Designing a nanobody against Perkinsus calmodulin

The surface this nanobody covers on calmodulin from Perkinsus consists mostly of two loops, mixing hydrophobic and charged side chains, and the helices beside them. All structures and binding outcomes here are predictions from modelled complexes, not measurements.

Target: MSAEPAEGDYQLTANQLAAFKEAFEIFDKQKLGVINYSQLCALLRSVGQNPTEAEIESIVEEWDPDGIQHFDLDTFLRICESDHFKDPMKEEVLMEAFRAFDPDGRGLIRVEELRRVLQVLGEKMEGEAADVFIDFAVSKCDPGKTGEINYEVLTQELLERDPKVAYA

Starting nanobody: QVQLVESGGGLVQPRGSLRLSCAASGFTFSDFAMSWYRQAPGKEREMVSTISKDGERTNYSDSVKGRFTISRDNAKNTVYLHMNSLKPEDTAVYYCNALGKKSTPWGQGTQVTVSS

The predicted pose of the binder on its target:
């Protein structure tokens, strides 16, 4: 018997919706209720996805053919439900990537090293998109502004926000 | 055919008021959040306000907050921008658009000119 839901049976839990809204609000710097598509990759990574550059380009071509350049929360949720996204990053993959930058086992990574980790986990994230993701990570995982991130906490934040993981 | 038609612009004195309208057709208007943009000569188009699909959430850029009010009438498929305390820097072509609709061609816009 198949335990897997059919395509289109996907539902968001209240916890997932709250997490998506929180991430969206952090990225919505101008408080206009929208985010520029240039930030889409960083936002997707903040909720546990690892899209390639080609996948981002395909999404933008499908969802914004007229060059509006902005999407709201409802649009973001619909994009997350689309066939573009398959599997979330797993805890082990994230932790192994972070541990590569923490040879002494302190459980911490410097904020500047986080930018390098973003380049290893998938296609490069650069410039403003990387800055916004780093701001998110600092806001959740370095509230004291020490310049270092507890990456176990960051990993849990990312896994908790992943829609596919939250169903488990 | 998706169509957005802006109207209500004109020439107005500083500290005056205008009410812009955007009539939408060709799609289920009440399914989408709406936005107003403006584009001054030589500048990029900038978003100035948004309104949720049910009209309960509104947001404004800092440059217009407290002076502009966005509203919508889903029965008339129309979004409005009520503009008060107008300044010369509000001079621009104003456009509306839907958020999250995959094909929403820009309308021609409506010119607002605030004399200096």
């Amino acid at each position: 018997m198949s335990a897997e839901p059919a395509e289109g049976d996907y539902q968001l839990t209240a916890n997932q919706l709250a997490a998506f809204k929180e991430a969206f609000e952090i990225f919505d710097k101008q408080k206009l209720g929208v985010i520029n598509y240039s930030q889409l990759c960083a936002l997707l990574r903040s909720v546990g996805q690892n899209p390639t550059e080609a996948e981002i380009e395909s999404i933008v071509e499908e969802w914004d053919p007229d060059g509006i350049q902005h999407f709201d929360l409802d649009t973001f949720l619909r994009i997350c439900e689309s066939d573009h996204f398959k599997d979330p990053m797993k805890e082990e993959v994230l932790m192994e990537a972070f541990r590569a930058f923490d040879p002494d086992g302190r459980g911490l990574i410097r904020v500047e090293e986080l930018r390098r980790v973003l380049q290893v986990l998938g296609e490069k994230m650069e410039g403003e998109a990387a800055d916004v993701f780093i701001d998110f990570a600092v806001s959740k995982c370095d509230p004291g502004k020490t310049g270092e991130i507890n990456y176990e906490v960051l990993t849990q934040e990312l896994l908790e926000r992943d829609p596919k993981v939250a169903y488990a | 055919q998706v169509q957005l038609v802006e109207s209500g612009g004109g020439l107005v004195q500083p500290r005056g008021s205008l009410r812009l309208s955007c009539a939408a057709s060709g799609f289920t208007f009440s399914d989408f959040a709406m936005s107003w943009y403006r584009q001054a000569p030589g500048k990029e188009r900038e978003m100035v306000s948004t309104i949720s699909k049910d009209g309960e959430r509104t947001n404004y850029s800092d440059s217009v907050k407290g002076r502009f009010t966005i509203s919508r009438d889903n029965a008339k498929n129309t979004v409005y921008l009520h503009m008060n305390s107008l300044k010369p820097e509000d001079t621009a072509v104003y456009y509306c658009n839907a958020l999250g609709k995959k094909s929403t061609p820009w309308g021609q816009g409506t010119q607002v000119t605030v004399s200096s």

Numbering runs sequentially along each chain, without an antibody scheme. Each round makes two substitutions in the parent, the best design so far, so neither can be judged alone. Substituted positions are always the binder's, and the residues they contact are the target's.

Q: Round 1 changes A to R at position 33 in CDR1 and N to D at position 59 in CDR2. A33 grazes D72, while N59 rests against K31 and L32. What happens to binding?

A: Predicted binding decreases, and the parent stays. The binder shifts, R33 only brushes the target, and D59 keeps L32 but loses K31. Neither new charge finds a partner, and binder L99 leaves target V34.

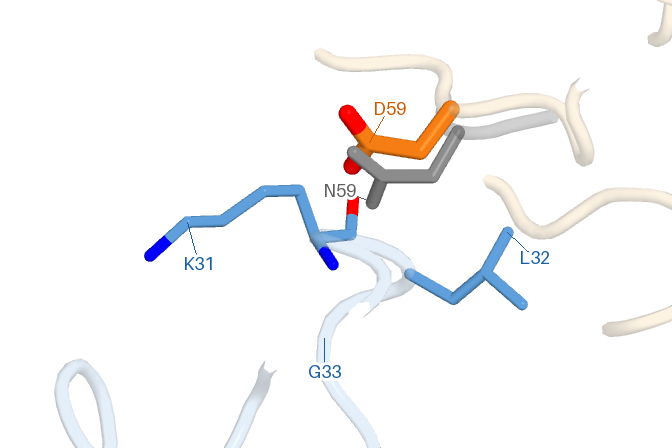
N to D at position 59 near target K31, L32 and G33, with the old side chain gray, the new one orange and target residues blue. Throughout, dashed lines are the polar contacts of just the one model drawn; the text goes by what most predictions agree on, which may be fewer bonds.

Q: Round 2 changes G to R at position 100 and K to F at position 102, both in CDR3. G100's backbone hydrogen-bonds to R78; K102 lies against W63 and forms a salt bridge with E62. Would one predict weaker binding than the parent's?

A: Yes, much weaker binding is predicted. No reliable placement emerges. Phenylalanine cannot form the salt bridge, and arginine may crowd a spot suited to glycine.

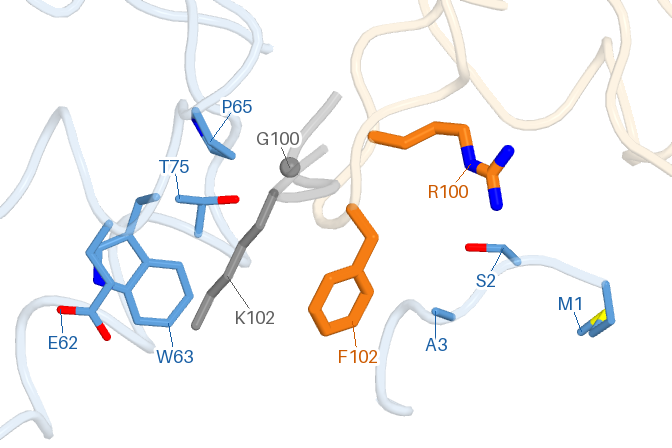
K to F at position 102 and G to R at position 100, with target E62, W63, P65 and T75.

Q: Round 3 changes A to G at position 33, which grazes D72, and T to F at position 104 in CDR3, whose backbone bonds to D66. Is this beneficial, detrimental or neutral?

A: Strongly detrimental, by prediction. The complex is too uncertain to read contacts from, though an aromatic ring may be unwelcome beside acidic D66.

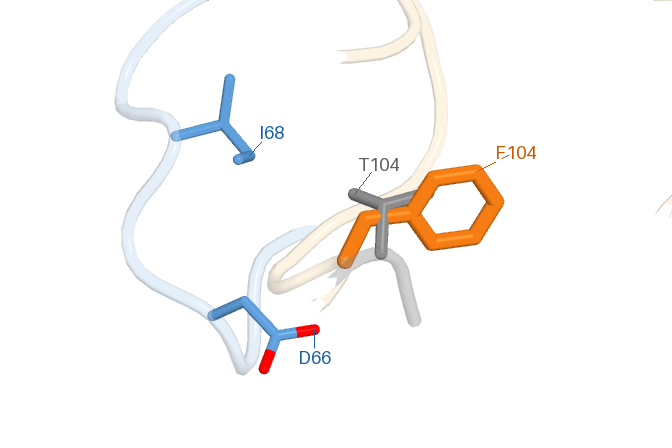
T to F at position 104, overlaid on the parent's pose, near target D66 and I68.

Q: Round 4 changes T to I at position 50 in CDR2 and A to G at position 98 in CDR3. T50 hydrogen-bonds to L32's backbone, and A98 scarcely reaches I68. Is complex formation favoured or disfavoured?

A: Favoured in the model, and this becomes the parent. I50 packs against L32 and H70, while G98 remains marginal. The binder shifts, bringing its S52, R57 and N59 to target L32, K31 and Q30 respectively, though its M47 and L99 lose some packing. Hydrophobic contact and the new seating plausibly outweigh the lost bond.

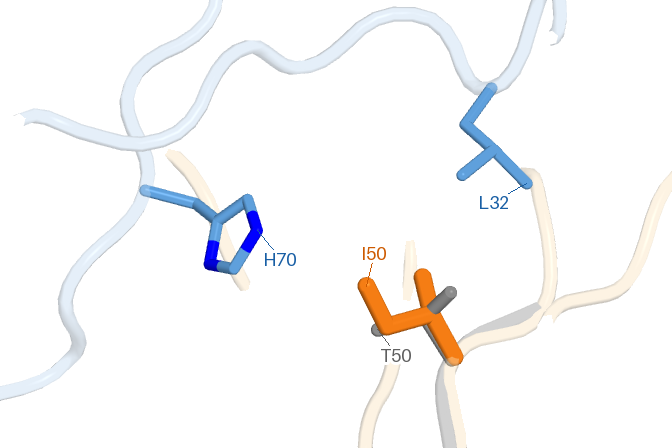
T to I at position 50 beside target L32 and H70, with the old binder overlaid on the new pose.

Q: Round 5 changes S to N at position 103 and T to R at position 104 in CDR3. S103 skims D66, to which T104's backbone bonds. What would you expect this to do to binding strength?

A: The prediction is that it strengthens, and both substitutions are carried forward. Both backbones now bond to D66, and R104 lies against I68. Binder L99 also reaches I68, and binder G100 pairs backbone to backbone with target H70 and D72. The gain probably reflects a better seated CDR3.

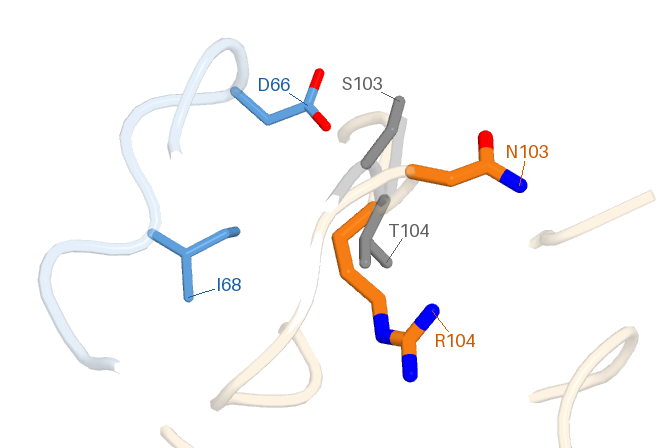
S to N at position 103 and T to R at position 104, beside target D66 and I68.

Q: Round 6 changes G to Q at position 100 and K to L at position 102. G100's backbone bonds to H70, D72 and T75; K102 now rests on W63 and P65. How does binding respond?

A: Computed binding decreases. Q100 bonds to target Y37 instead, L102 finds no lasting contact, and binder L99 loses its packing. A side chain at position 100 may prevent the close backbone approach.

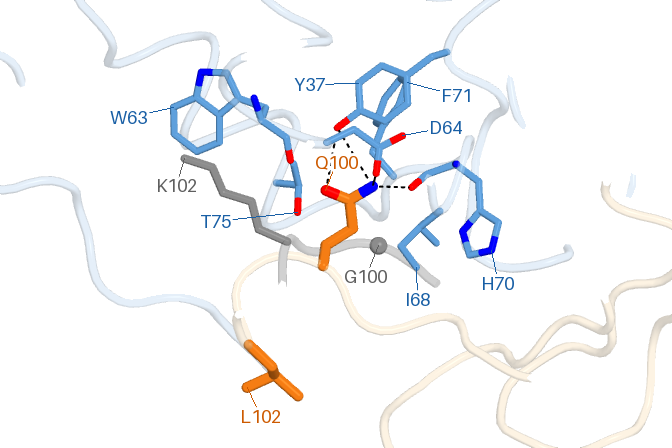
G to Q at position 100 and K to L at position 102, with target Y37, W63, H70 and T75.

Q: Round 7 changes S to D at position 52 in CDR2 and K to N at position 101 in CDR3. S52 touches L32, and K101 forms salt bridges with D72 and D74. Is the variant expected to bind less well than the parent?

A: Yes, weaker binding is expected. D52 still touches L32, but N101 makes only a backbone bond to T75, and binder G100's backbone pairing disappears. Losing the positive charge beside two aspartates is a likely cost.

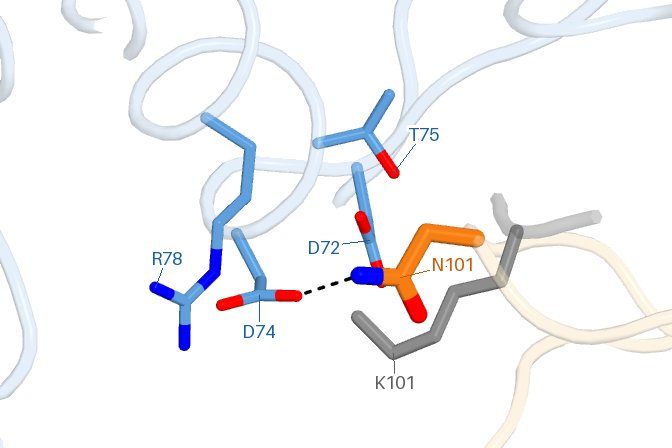
K to N at position 101, near target D72, D74, T75 and R78.

Q: Round 8 changes K to G at position 102, which rests on W63 and P65, and R to N at position 104, which contacts D66 and I68. Which label fits: beneficial, detrimental or neutral?

A: The predicted effect is strongly detrimental. The binder shifts, G102 bonds to D72 through its backbone, and N104 keeps only I68. The two long, basic side chains may help hold CDR3 against this acidic surface.

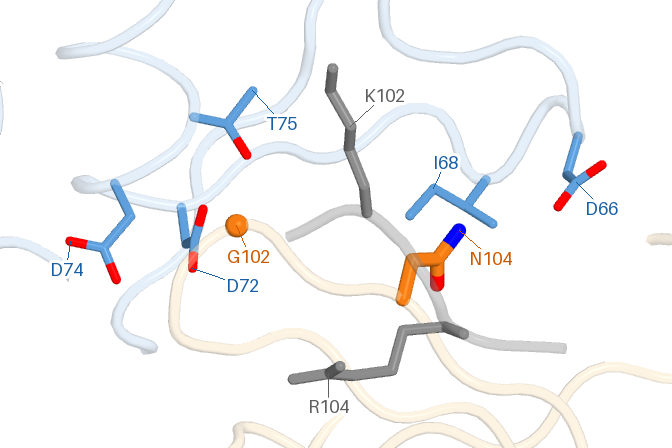
K to G at position 102 and R to N at position 104, with target D66, I68 and D72 and the old binder overlaid on the new pose.

Q: Round 9 changes I to L at position 50, which packs against L32 and H70, and P to I at position 105 in CDR3, which grazes D66. Does this favour or disfavour the complex?

A: It is strongly disfavoured in the model. L50 keeps both partners and adds V34, but I105 has no stable contact, and binder N59, L99 and K101 each lose some packing. Proline's rigidity may matter, or leucine's different branching may unsettle the fit.

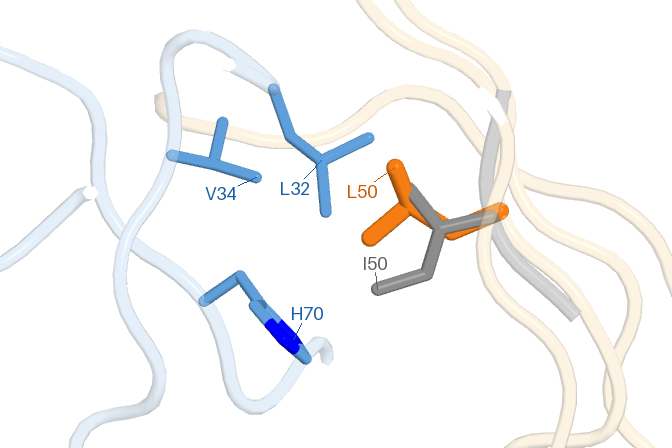
I to L at position 50, among target L32, V34 and H70.

Q: Round 10 changes R to S at position 57 in CDR2, which leans on K31, and K to P at position 101, which pairs with D72 and D74. What effect on binding strength would you expect?

A: It is expected to weaken. S57 gains bonds to the backbones of Q30 and K31, but P101 disengages and binder G100 loses its bonds. Again, the missing lysine is a plausible cause.

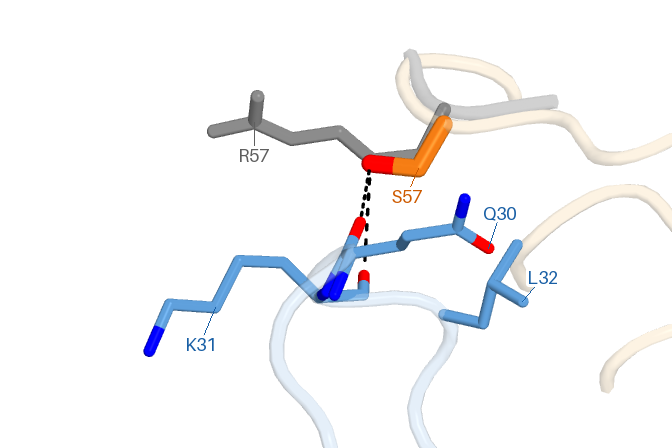
R to S at position 57, beside target Q30, K31 and L32.

Q: Round 11 changes L to Y at position 99 and N to Y at position 103 in CDR3. L99 nestles among V34, I68 and H70; N103's backbone bonds to D66. What happens to binding?

A: Predicted binding falls sharply, with no trustworthy pose. Tyrosine may be a poor shape for the leucine's niche.

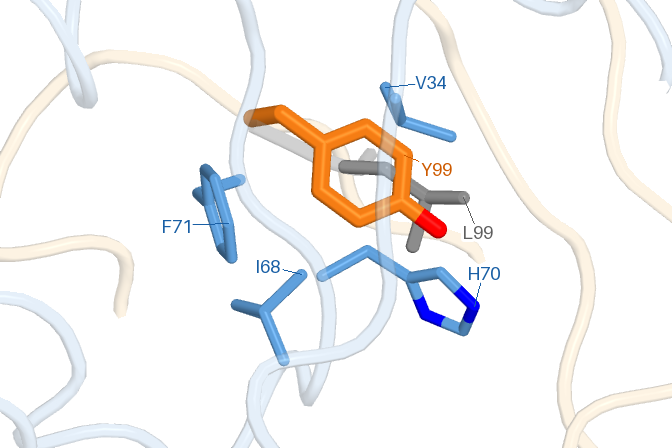
L to Y at position 99, with target V34, I68, H70 and F71.

Q: Round 12 changes S to K at position 52, beside L32, and L to I at position 99, against V34, I68 and H70. Would one expect poorer binding than the parent's?

A: Yes, far poorer binding is predicted, and the binder's placement is uncertain. Isoleucine matches leucine in size, so either branching matters or the lysine is responsible.

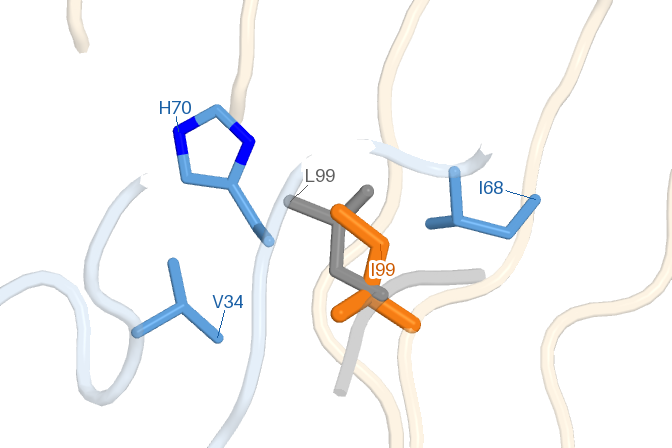
L to I at position 99, overlaid on the parent's pose, near target V34, I68 and H70.

Q: Round 13 changes A to I at position 33 and T to S at position 58 in CDR2. Both brush L32, and A33 also grazes V34. Beneficial, detrimental or neutral?

A: Strongly detrimental, as computed. S58 stays peripheral and I33 packs against G33 and V34, but the binder shifts and its L99 leaves target V34 and I68. The new contact seems to displace more useful ones.

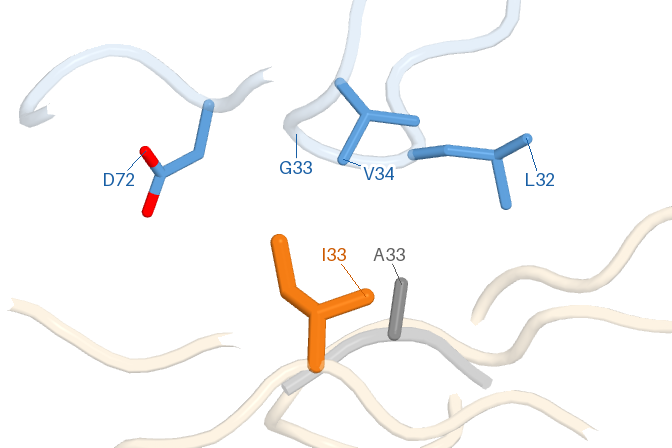
A to I at position 33, near target L32, G33, V34 and D72.

Q: Round 14 changes R to Q at position 57, next to K31, and K to W at position 102, on W63 and P65. Is complex formation favoured or disfavoured?

A: It is predicted to be disfavoured. Q57 keeps K31 and adds L32, but W102 never settles on the target, and binder G100's backbone pairing goes. Hydrophobic bulk apparently cannot replace a flexible, charged lysine.

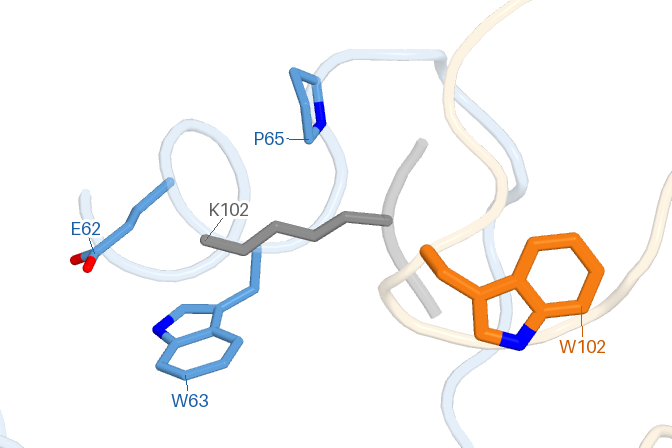
K to W at position 102, near target E62, W63 and P65.

Q: Round 15 changes S to L at position 52, touching L32, and G to R at position 100, bonded to H70, D72 and T75. What should this do to predicted binding strength, if anything?

A: It is expected to weaken greatly. No dependable pose results, consistent with there being little room at position 100.

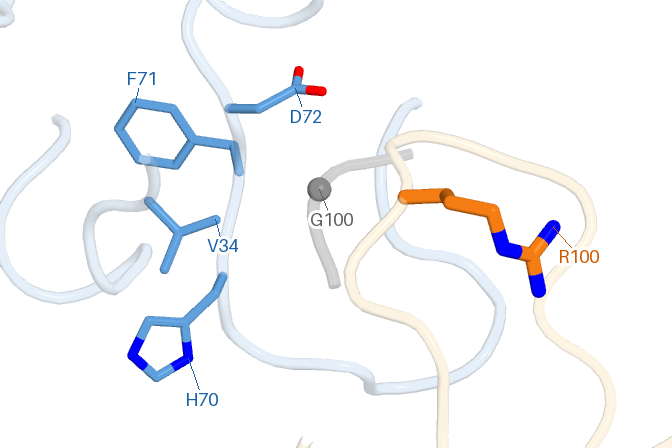
G to R at position 100, overlaid on the parent's pose, near target V34, H70, F71 and D72.

Q: Round 16 changes S to Y at position 52, against L32, and L to H at position 99, among V34, I68 and H70. How does binding respond?

A: Modelled binding drops steeply. The binder docks differently, with both rings against I68 and H99 bonding to its backbone. The original arrangement may not accommodate one or both rings.

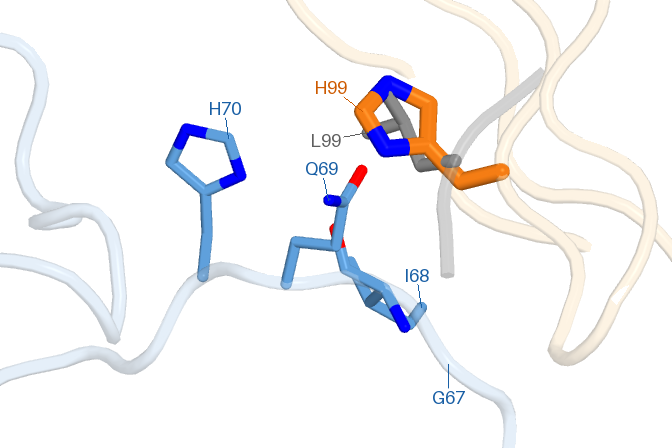
L to H at position 99 near target G67, I68, Q69 and H70, with the old binder overlaid on the new pose.

Q: Round 17 changes S to T at position 52, on L32, and G to H at position 100, whose backbone holds H70, D72 and T75. Would one predict weaker binding than the parent's?

A: Yes, much weaker binding is predicted. T52 keeps L32, but H100 has no lasting contact and binder L99 leaves target I68. Every replacement of this glycine accompanies a decline, suggesting that it has to stay small.

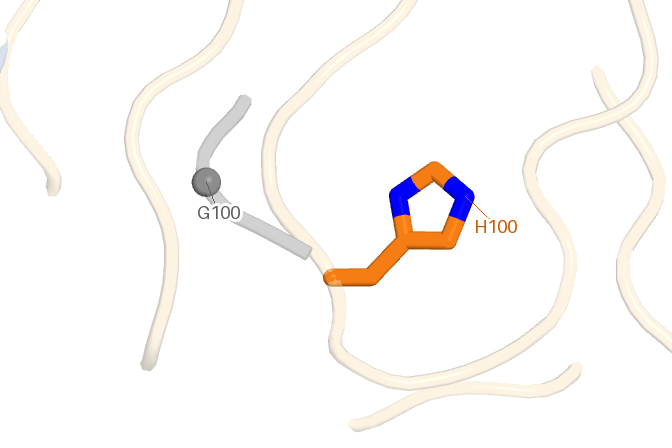
G to H at position 100, with the old binder overlaid on the new pose and no target residue close enough to draw.

The best design is the variant from round 5, carrying I50, G98, N103 and R104. It has a confidently modelled interface and is predicted to bind far better than the start.

Final nanobody: QVQLVESGGGLVQPRGSLRLSCAASGFTFSDFAMSWYRQAPGKEREMVSIISKDGERTNYSDSVKGRFTISRDNAKNTVYLHMNSLKPEDTAVYYCNGLGKKNRPWGQGTQVTVSS

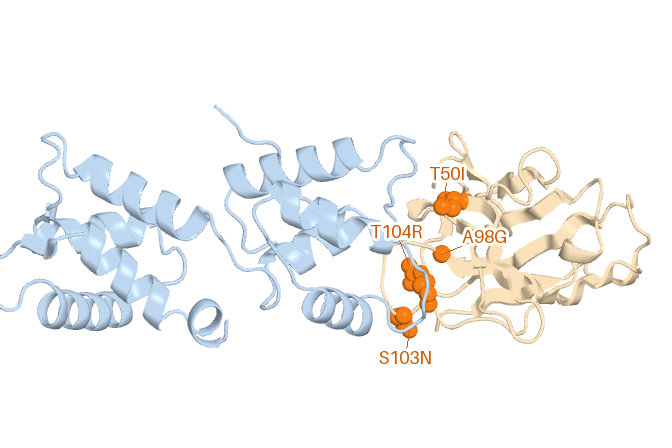
The final complex, with the target pale blue, the binder pale orange and the side chains that differ from the start as orange spheres.

The predictions favour hydrophobic cover for target L32, V34, I68 and H70, supplied chiefly by binder I50 and L99, with framework Y37 and W106 flanking target I68. They favour glycine at binder position 100, whose backbone bonds to target H70, D72 and T75, followed by two lysines: K101 for target D72 and D74, and K102 for target W63 and P65. Binder N103 and R104 hold target D66 through their backbones, while binder S52, R57 and N59 line the target loop from Q30 to L32.

With the caution that every substitution comes paired, the predictions argue against adding a side chain at position 100, removing CDR3's positive charges, introducing aromatic rings into that loop, or replacing A33, S52 or L99. A new local contact seldom seems to pay if it unseats CDR3.